A proline in an exposed loop of the target sat at the heart of this binding site, flanked by leucines and close to a pair of valines on a nearby strand. The target was a DUF1735 domain-containing protein from Flavobacteriaceae, and the starting design was a helical minibinder of 87 residues. Every structure and binding outcome described here was computed rather than measured.

Target sequence: MKRFLPFVLLLVIIQFSSCEKDDICVAGDTPVLMLGFFNYEDPDTEKSVPNLRSVETELNVVVNTVGAKTSDSLPLRIETNNSTFVLTNNYSQATDGTVSGNPDTITFNYTVQEEFLSRACGFIANYDELSYTLSNDSANWIDSVAVVETTIKRDTLIHVKIFH

Starting binder: QKEIEREKSFLKKGDEMLEKVLEEAKKIAKENGLDEDEIIKLIKEDYENFRLILENPEEAKKELGLTDKEVKKGKSLFYFQIQLPLR

Modelled complex:
Amino acid sequence: MKRFLPFVLLLVIIQFSSCEKDDICVAGDTPVLMLGFFNYEDPDTEKSVPNLRSVETELNVVVNTVGAKTSDSLPLRIETNNSTFVLTNNYSQATDGTVSGNPDTITFNYTVQEEFLSRACGFIANYDELSYTLSNDSANWIDSVAVVETTIKRDTLIHVKIFH
Amino acid sequence: QKEIEREKSFLKKGDEMLEKVLEEAKKIAKENGLDEDEIIKLIKEDYENFRLILENPEEAKKELGLTDKEVKKGKSLFYFQIQLPLR
């Protein structure tokens, strides 16, 4: 009985070891726009947004889990040169469906640069020439916006600072 | 041709995302006492429709009763969803 155990372990190891690199891409996710949230009155201090909800509006897709956030990761549309988001501060929804919170609408504009990573990862998008338009109303919770990295690529950088 | 290679790349990413989504859907269904098989079926059917839209938009229009505008929006939605992180 135990003398056959090495053959069973070898078969199990072969199954785990037979994972083809070409079928799995570990490096190849398209980068996201990284927002950092900071105190308007003290710009070097992070300031979380309570119950932040982020929605891409053209496709009507919720892009984050609702919660208190000092940062947010926004995927960008690759088939066009802009993406518009509603960022709702202090989002909640009552049982009757009533939505509350303070929504601000921001549009990001960019160019899309395709990059070939490898046969396994294929193409991803990088973005450049990042700019924004904040839709202005009398009740904005966002006080100001700063683009600190105009190029969005495979990195861990904050690209946009949101001051509130 | 560049469009064909790009679509193949995104379909591969979609296939990989589907596997992750199904794993998470099984967990959520089990934790909440929901019918795993029905949830998996619905997710797979939805994904098959997106896949048809990308691979054969003319067939998608016939089989799914879609307009050109709906096909374009379906492609945009697919490209966007494959970028979403799992939660």

The binder began with two main areas of contact. Its fourth helix laid Phe80 against that proline, the target's Pro75, while its first helix ran past the target's Ile78, Glu114 and Phe123. Each trial edited the best design so far, called the parent, and was compared with it.

## Trial 1: Glu16Ser

The first edit shortened Glu16, on the binder's first helix, which only grazed the target's Ile24. The Glu16Ser variant was predicted to bind about as well as the parent, and it was not kept.

The serine found no lasting partner. Elsewhere, the binder's Arg6 stopped packing against the target's Glu114, at no evident cost. The glutamate had probably contributed too little for its removal to matter.

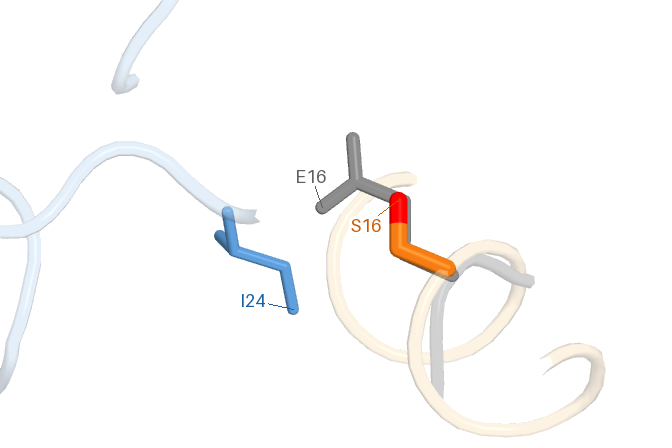
Glu16Ser beside the target's Ile24, with the old side chain in gray, the new one in orange and the target in blue. In every panel, a dashed line is a polar contact in that particular model; only those that persist from model to model count as bonds in the text.

## Trial 2: Phe80Tyr

The binder's Phe80 nestled among the target's Glu56, Leu59, Val61, Val63, Pro75, Leu76 and Arg77, and this edit added a hydroxyl to its ring. With Phe80Tyr, predicted affinity rose, and the variant became the parent.

The tyrosine kept all those neighbors and added a hydrogen bond to the backbone of Pro75. A polar group in a greasy pocket usually pays off only if it finds a partner, and this one apparently did. On the first helix, the binder's Arg6 gained contact with the target's Phe123, while Lys13 let go of the backbone of the target's Gly28.

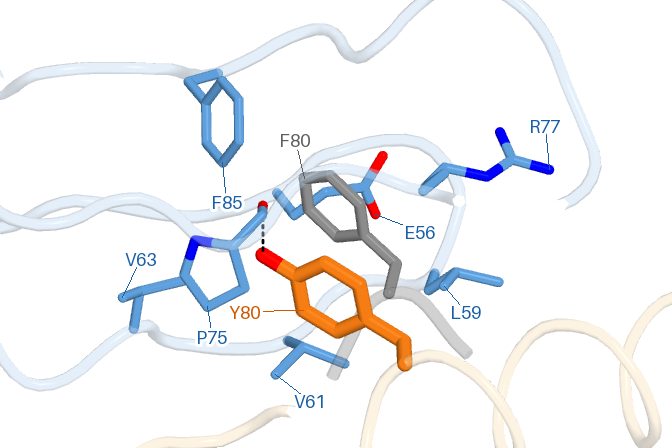
Phe80Tyr among the target's Glu56, Leu59, Val61, Val63, Pro75, Arg77 and Phe85.

## Trial 3: Lys13Ser

In the new parent, Lys13 reached from the binder's first helix to form a hydrogen bond with the backbone of the target's Phe123. Replacing it with serine weakened predicted affinity sharply, and the edit was dropped.

The variant could not be placed reliably on the target, so there were no new contacts to read. Serine can form hydrogen bonds too, but it likely lacked the reach for this one.

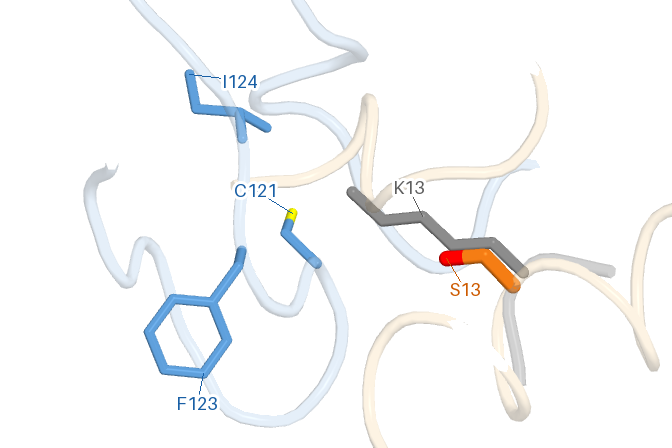
Lys13Ser laid onto the parent's pose, near the target's Cys121, Phe123 and Ile124.

## Trial 4: Tyr80Arg

This edit put arginine in place of the binder's Tyr80, which filled the pocket around the target's Val61, Val63 and Pro75 and bonded to the proline's backbone. Tyr80Arg yielded a binder expected to grip far less firmly than the parent, so the tyrosine stayed.

No convincing bound arrangement emerged. Arginine would have traded a flat ring for a flexible, charged chain, in a largely nonpolar pocket next to the target's own Arg77. Together with the phenylalanine and tyrosine results, this suggested that the pocket favored a neutral aromatic side chain.

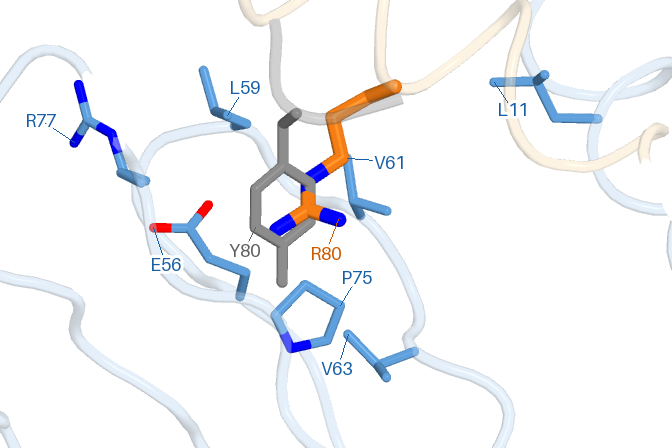
Tyr80Arg laid onto the parent's pose, with the target's Leu11, Glu56, Leu59, Val61, Val63, Pro75 and Arg77.

## Trial 5: Arg6Gln and Leu86Glu

Two edits came together here. The binder's Arg6, on the first helix, lay against the target's Glu114 and Phe123 and formed a salt bridge with the glutamate. Leu86, at the end of the fourth helix, had no regular partner. The variant carrying Arg6Gln and Leu86Glu was predicted to bind far worse and was discarded.

Again, the binder had no dependable position on the target. Glutamine could not have preserved the salt bridge, which made it a natural suspect, but the new glutamate also brought a negative charge toward an acidic target. Neither edit was tried alone, so the blame could not be assigned.

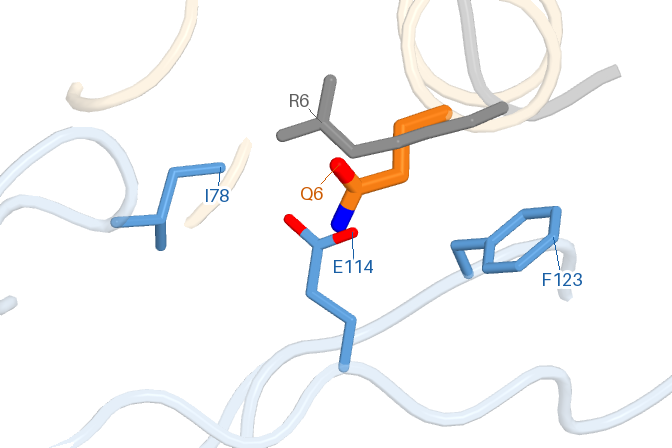
Arg6Gln laid onto the parent's pose, near the target's Ile78, Glu114 and Phe123.

## Trial 6: Gln81Leu

Gln81 sat directly after Tyr80 on the binder's fourth helix and made no consistent contact with the target. When it became leucine, computed affinity went up, and Gln81Leu was carried forward.

The leucine settled against the target's Phe7, Leu11 and Val61, although the binder's Lys73 lost touch with the target's Leu59. All the new neighbors were nonpolar, so the gain plausibly came from extending the hydrophobic patch beside the tyrosine with a side chain that also suits a helix.

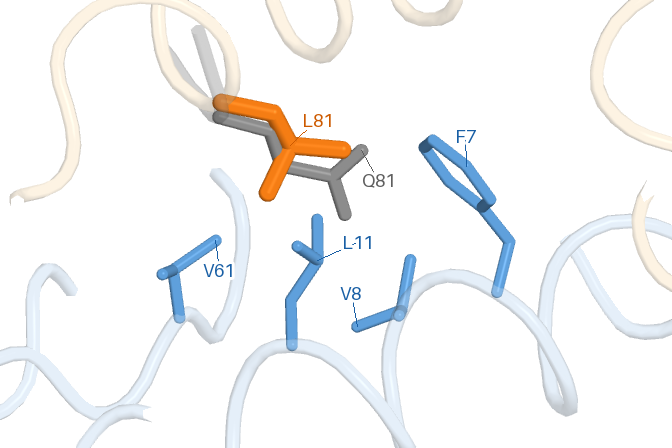
Gln81Leu with the target's Phe7, Val8, Leu11 and Val61.

## Trial 7: Arg87Met

The binder's last residue, Arg87, lay just beyond the fourth helix and brushed the target's Cys19. Arg87Met left predicted affinity essentially as it was, and the parent was retained.

The methionine made only glancing contact with the target's Ile14 and Ser18. In this pose, neither side chain seemed engaged enough for the loss of charge to register.

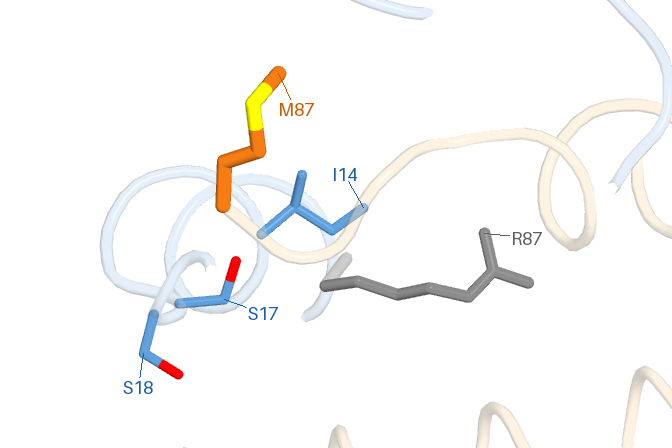
Arg87Met near the target's Ile14, Ser17 and Ser18.

## Trial 8: Ser76Glu

Ser76, one turn before Tyr80 on the binder, touched the target's Glu79 and formed a hydrogen bond with it. Ser76Glu gave a binder modelled to hold on about as firmly as the parent, and it was not adopted.

The glutamate lay against the target's Leu59 and Glu79 and made a salt bridge with Arg77. Further salt bridges joined the binder's Arg6 to Glu79 and its Lys73 to the target's Glu58, and the binder's Leu84 reached Val61. These extra contacts brought no clear benefit, perhaps because they were offset by the lost hydrogen bond and by placing one glutamate beside another.

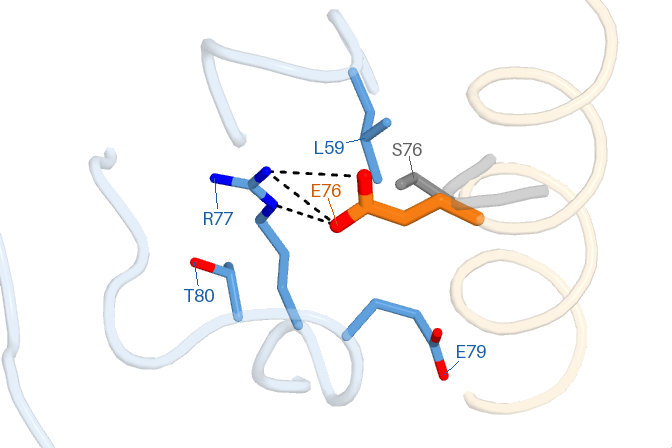
Ser76Glu with the target's Leu59, Arg77, Glu79 and Thr80.

## Trial 9: Asp46Met and Ser76Arg

This trial changed the binder's Ser76 again, still bonded to the target's Glu79, along with Asp46 on the second helix, which skimmed the target's Arg3, Phe4, Pro6 and Phe7. The Asp46Met and Ser76Arg variant was predicted to bind far worse, so both edits were set aside.

No trustworthy complex was obtained. An arginine at 76 might have crowded or repelled the target's Arg77, while methionine removed a negative charge near its Arg3. Either edit, or both, could have been responsible.

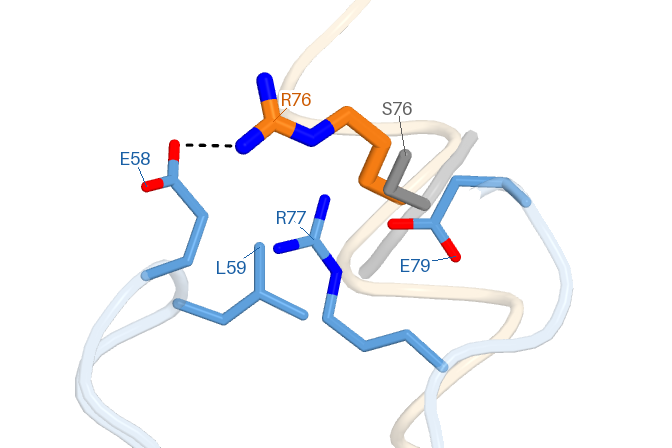
Ser76Arg with the target's Glu58, Leu59, Arg77 and Glu79.

## Trial 10: Asp46Arg

Here the binder's Asp46 was edited alone, reversing the charge of a residue in light contact with the target's Arg3, Phe4, Pro6 and Phe7. With Asp46Arg, expected affinity fell, and the aspartate stayed.

The arginine made no persistent contact. On the fourth helix, Gln83 gained a hydrogen bond to the target's Tyr127 but slipped off Pro75, and Lys73 lost its bond to the backbone of the target's Glu58. Repulsion from Arg3 was a possible cause, though the contacts did not establish it.

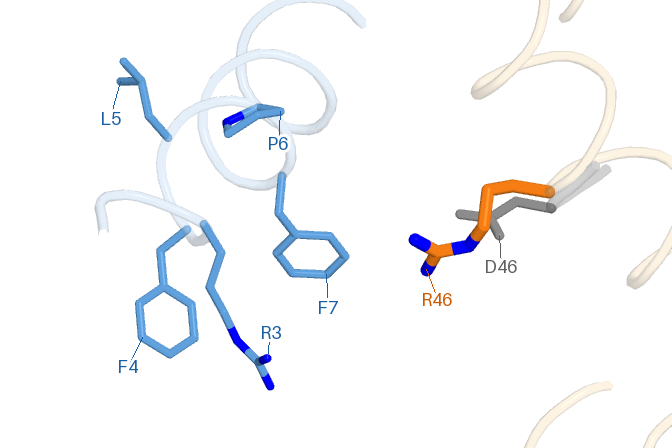
Asp46Arg near the target's Arg3, Phe4, Leu5, Pro6 and Phe7.

## Trial 11: Glu24Asn and Pro85Ile

Neither Glu24, on the binder's first helix, nor Pro85, late in its fourth, had a steady hold on the target. Together, Glu24Asn and Pro85Ile improved predicted affinity by a large margin, and both entered the parent.

The asparagine formed a hydrogen bond with the target's Ser17, the isoleucine grazed Cys19, and the binder shifted its pose. Its Arg6 now leaned on the target's Ile78 instead of Glu114, its Leu84 replaced Gln83 against Pro75, and Gln83 bonded to Tyr127.

Removing a proline may have let the end of the helix sit better, and removing a glutamate may have eased the approach to the target's acidic stretch after Cys19. With no variant separating the edits, the credit belonged to the pair.

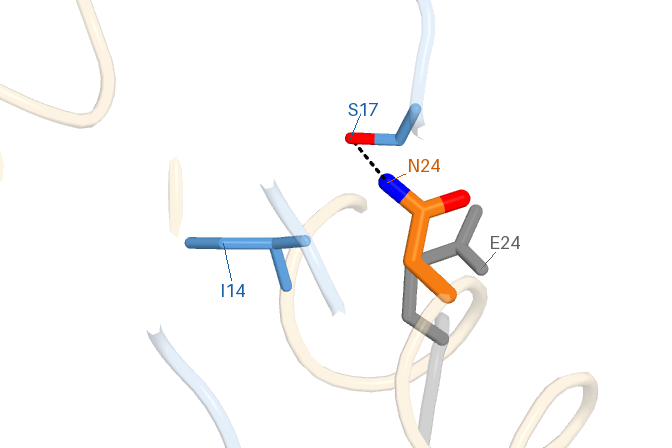
Glu24Asn with the target's Ile14 and Ser17.

## Trial 12: Arg87Tyr

In the shifted pose, the binder's Arg87 stretched across the target's Val32, Ser73 and Pro75 and made hydrogen bonds to the backbone of Val63 and Ser73. Arg87Tyr produced a binder predicted to grip less firmly, and it was rejected.

The tyrosine kept Val32 and bonded to Ser73, but it missed Pro75 and the backbone bonds. The binder's Leu81, Gln83 and Leu86 also lost contacts. Methionine had been tolerated here when the position was hardly engaged; the new pose apparently made use of arginine's reach and its several hydrogen bond donors.

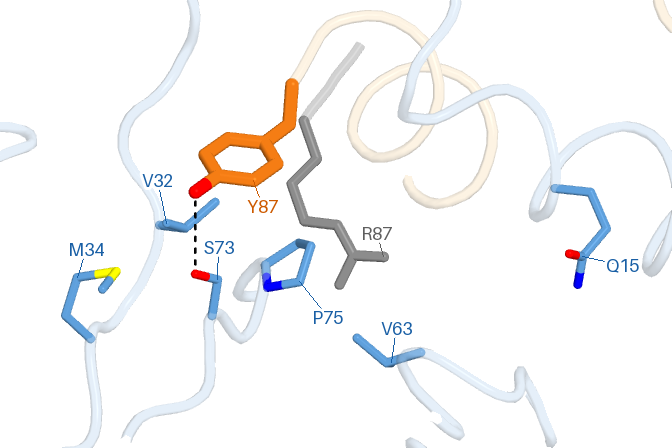
Arg87Tyr among the target's Gln15, Val32, Met34, Val63, Ser73 and Pro75.

## Trial 13: Phe50Pro

Phe50, on the binder's second helix, rested against the target's Phe4. The Phe50Pro variant was computed to bind worse than the parent and went no further.

The proline did not hold the target, and the bond between the binder's Gln83 and the target's Tyr127 disappeared. The edit removed an aromatic contact and put a helix-breaking residue inside a helix, and either could have explained the decline.

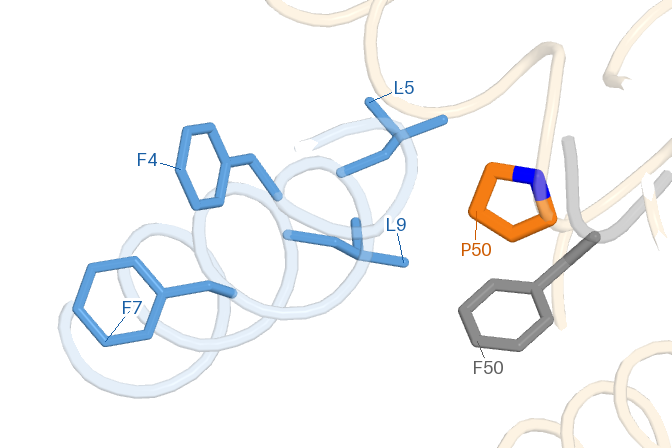
Phe50Pro near the target's Phe4, Leu5, Phe7 and Leu9.

## Trial 14: Gln83Trp

The binder's Gln83, one turn past Tyr80, formed hydrogen bonds with the target's Tyr127 and the backbone of Leu76. With tryptophan in its place, predicted affinity dropped steeply, and the edit was not kept.

The new ring leaned on Pro75, but both bonds vanished and the pose moved. The binder's Arg6, Phe50 and Leu86 came away from the target's Ile78, Phe4 and Asp29, respectively. Such widespread losses suggested that the ring was too bulky for the space.

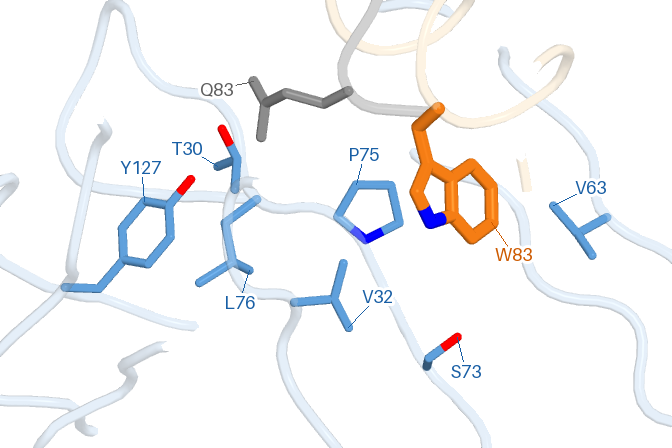
Gln83Trp among the target's Thr30, Val32, Val63, Ser73, Pro75, Leu76 and Tyr127.

## Trial 15: Asp46Glu

This edit lengthened the binder's Asp46, now in faint contact with the target's Arg3 and Pro6, while preserving its charge. Asp46Glu left modelled affinity about where it was, and the parent stood.

The glutamate had no stable partner, and the binder's Leu86 lost contact with the target's Asp29. Since glutamate was tolerated where arginine had hurt in an earlier parent, charge may have mattered more here than fit.

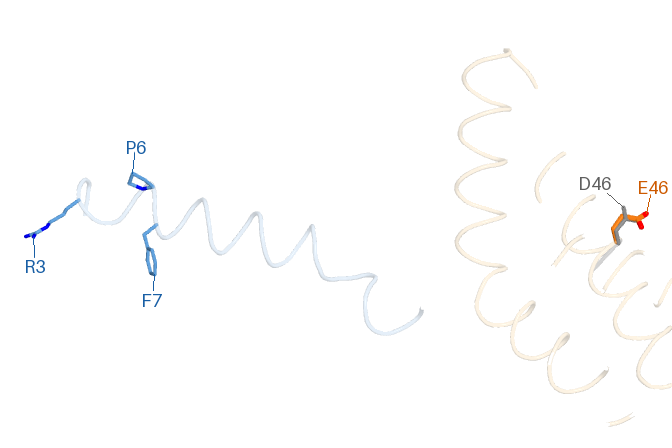
Asp46Glu near the target's Arg3, Pro6 and Phe7.

## Trial 16: Gln83Asn

Here the binder's Gln83, bonded to the target's Tyr127 and the Leu76 backbone, was shortened by one carbon. Gln83Asn gave a binder expected to grip about as firmly as the parent, so the glutamine remained.

The asparagine gave up both hydrogen bonds and rested against the target's Thr30, while the binder's Leu66 picked up the target's Phe4. Those bonds thus appeared dispensable, which pointed further toward bulk as the trouble with tryptophan.

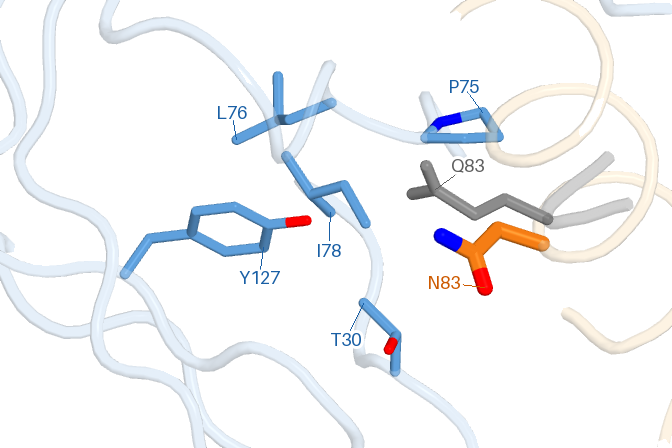
Gln83Asn with the target's Thr30, Pro75, Leu76, Ile78 and Tyr127.

## What this target wants from a binder

The best design came from trial 11 and carried Glu24Asn, Phe80Tyr, Gln81Leu and Pro85Ile. It was predicted to bind far better than the starting design, with a confidently modelled interface.

Final binder: QKEIEREKSFLKKGDEMLEKVLENAKKIAKENGLDEDEIIKLIKEDYENFRLILENPEEAKKELGLTDKEVKKGKSLFYYLIQLILR

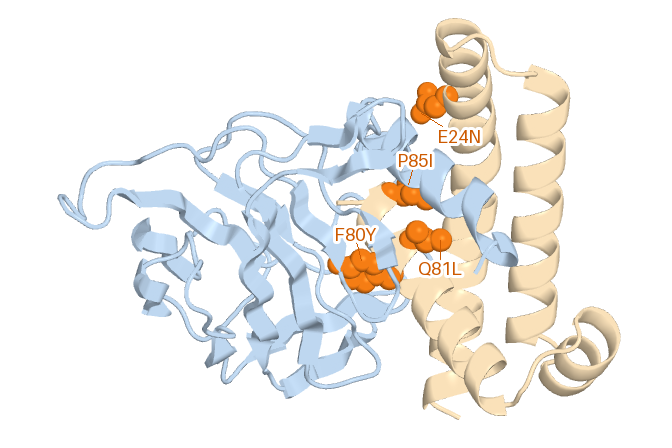
The final complex, with the target in pale blue, the binder in pale orange and the side chains that differ from the start as orange spheres.

Above all, the predictions favored an aromatic ring at binder position 80, best of those tried a tyrosine that could bond to the backbone of the target's Pro75. Around it, they favored nonpolar side chains, with Leu81 against the target's Val61 and Leu84 against Val63 and Pro75. Position 83 suited a modest amide, and in the final pose position 87 preferred arginine to tyrosine.

On the first helix, the predictions favored a long lysine at 13 to reach the target's Phe123 backbone. Arg6 kept its salt bridge with the target's Glu114, though its value was never isolated, and Asn24 and Ile85 were supported only as a pair. On the second helix, Phe50 against the target's Phe4 and an acidic residue at 46 looked worth keeping.

The predictions argued against arginine at 80 or 46, a bulky ring at 83, a short side chain at 13 and proline at 50. They also disfavored Arg6Gln with Leu86Glu, and Asp46Met with Ser76Arg. Extra salt bridges around the rim brought no clear predicted gain, while the single edits that did help both improved the fit in and beside the target's hydrophobic pocket.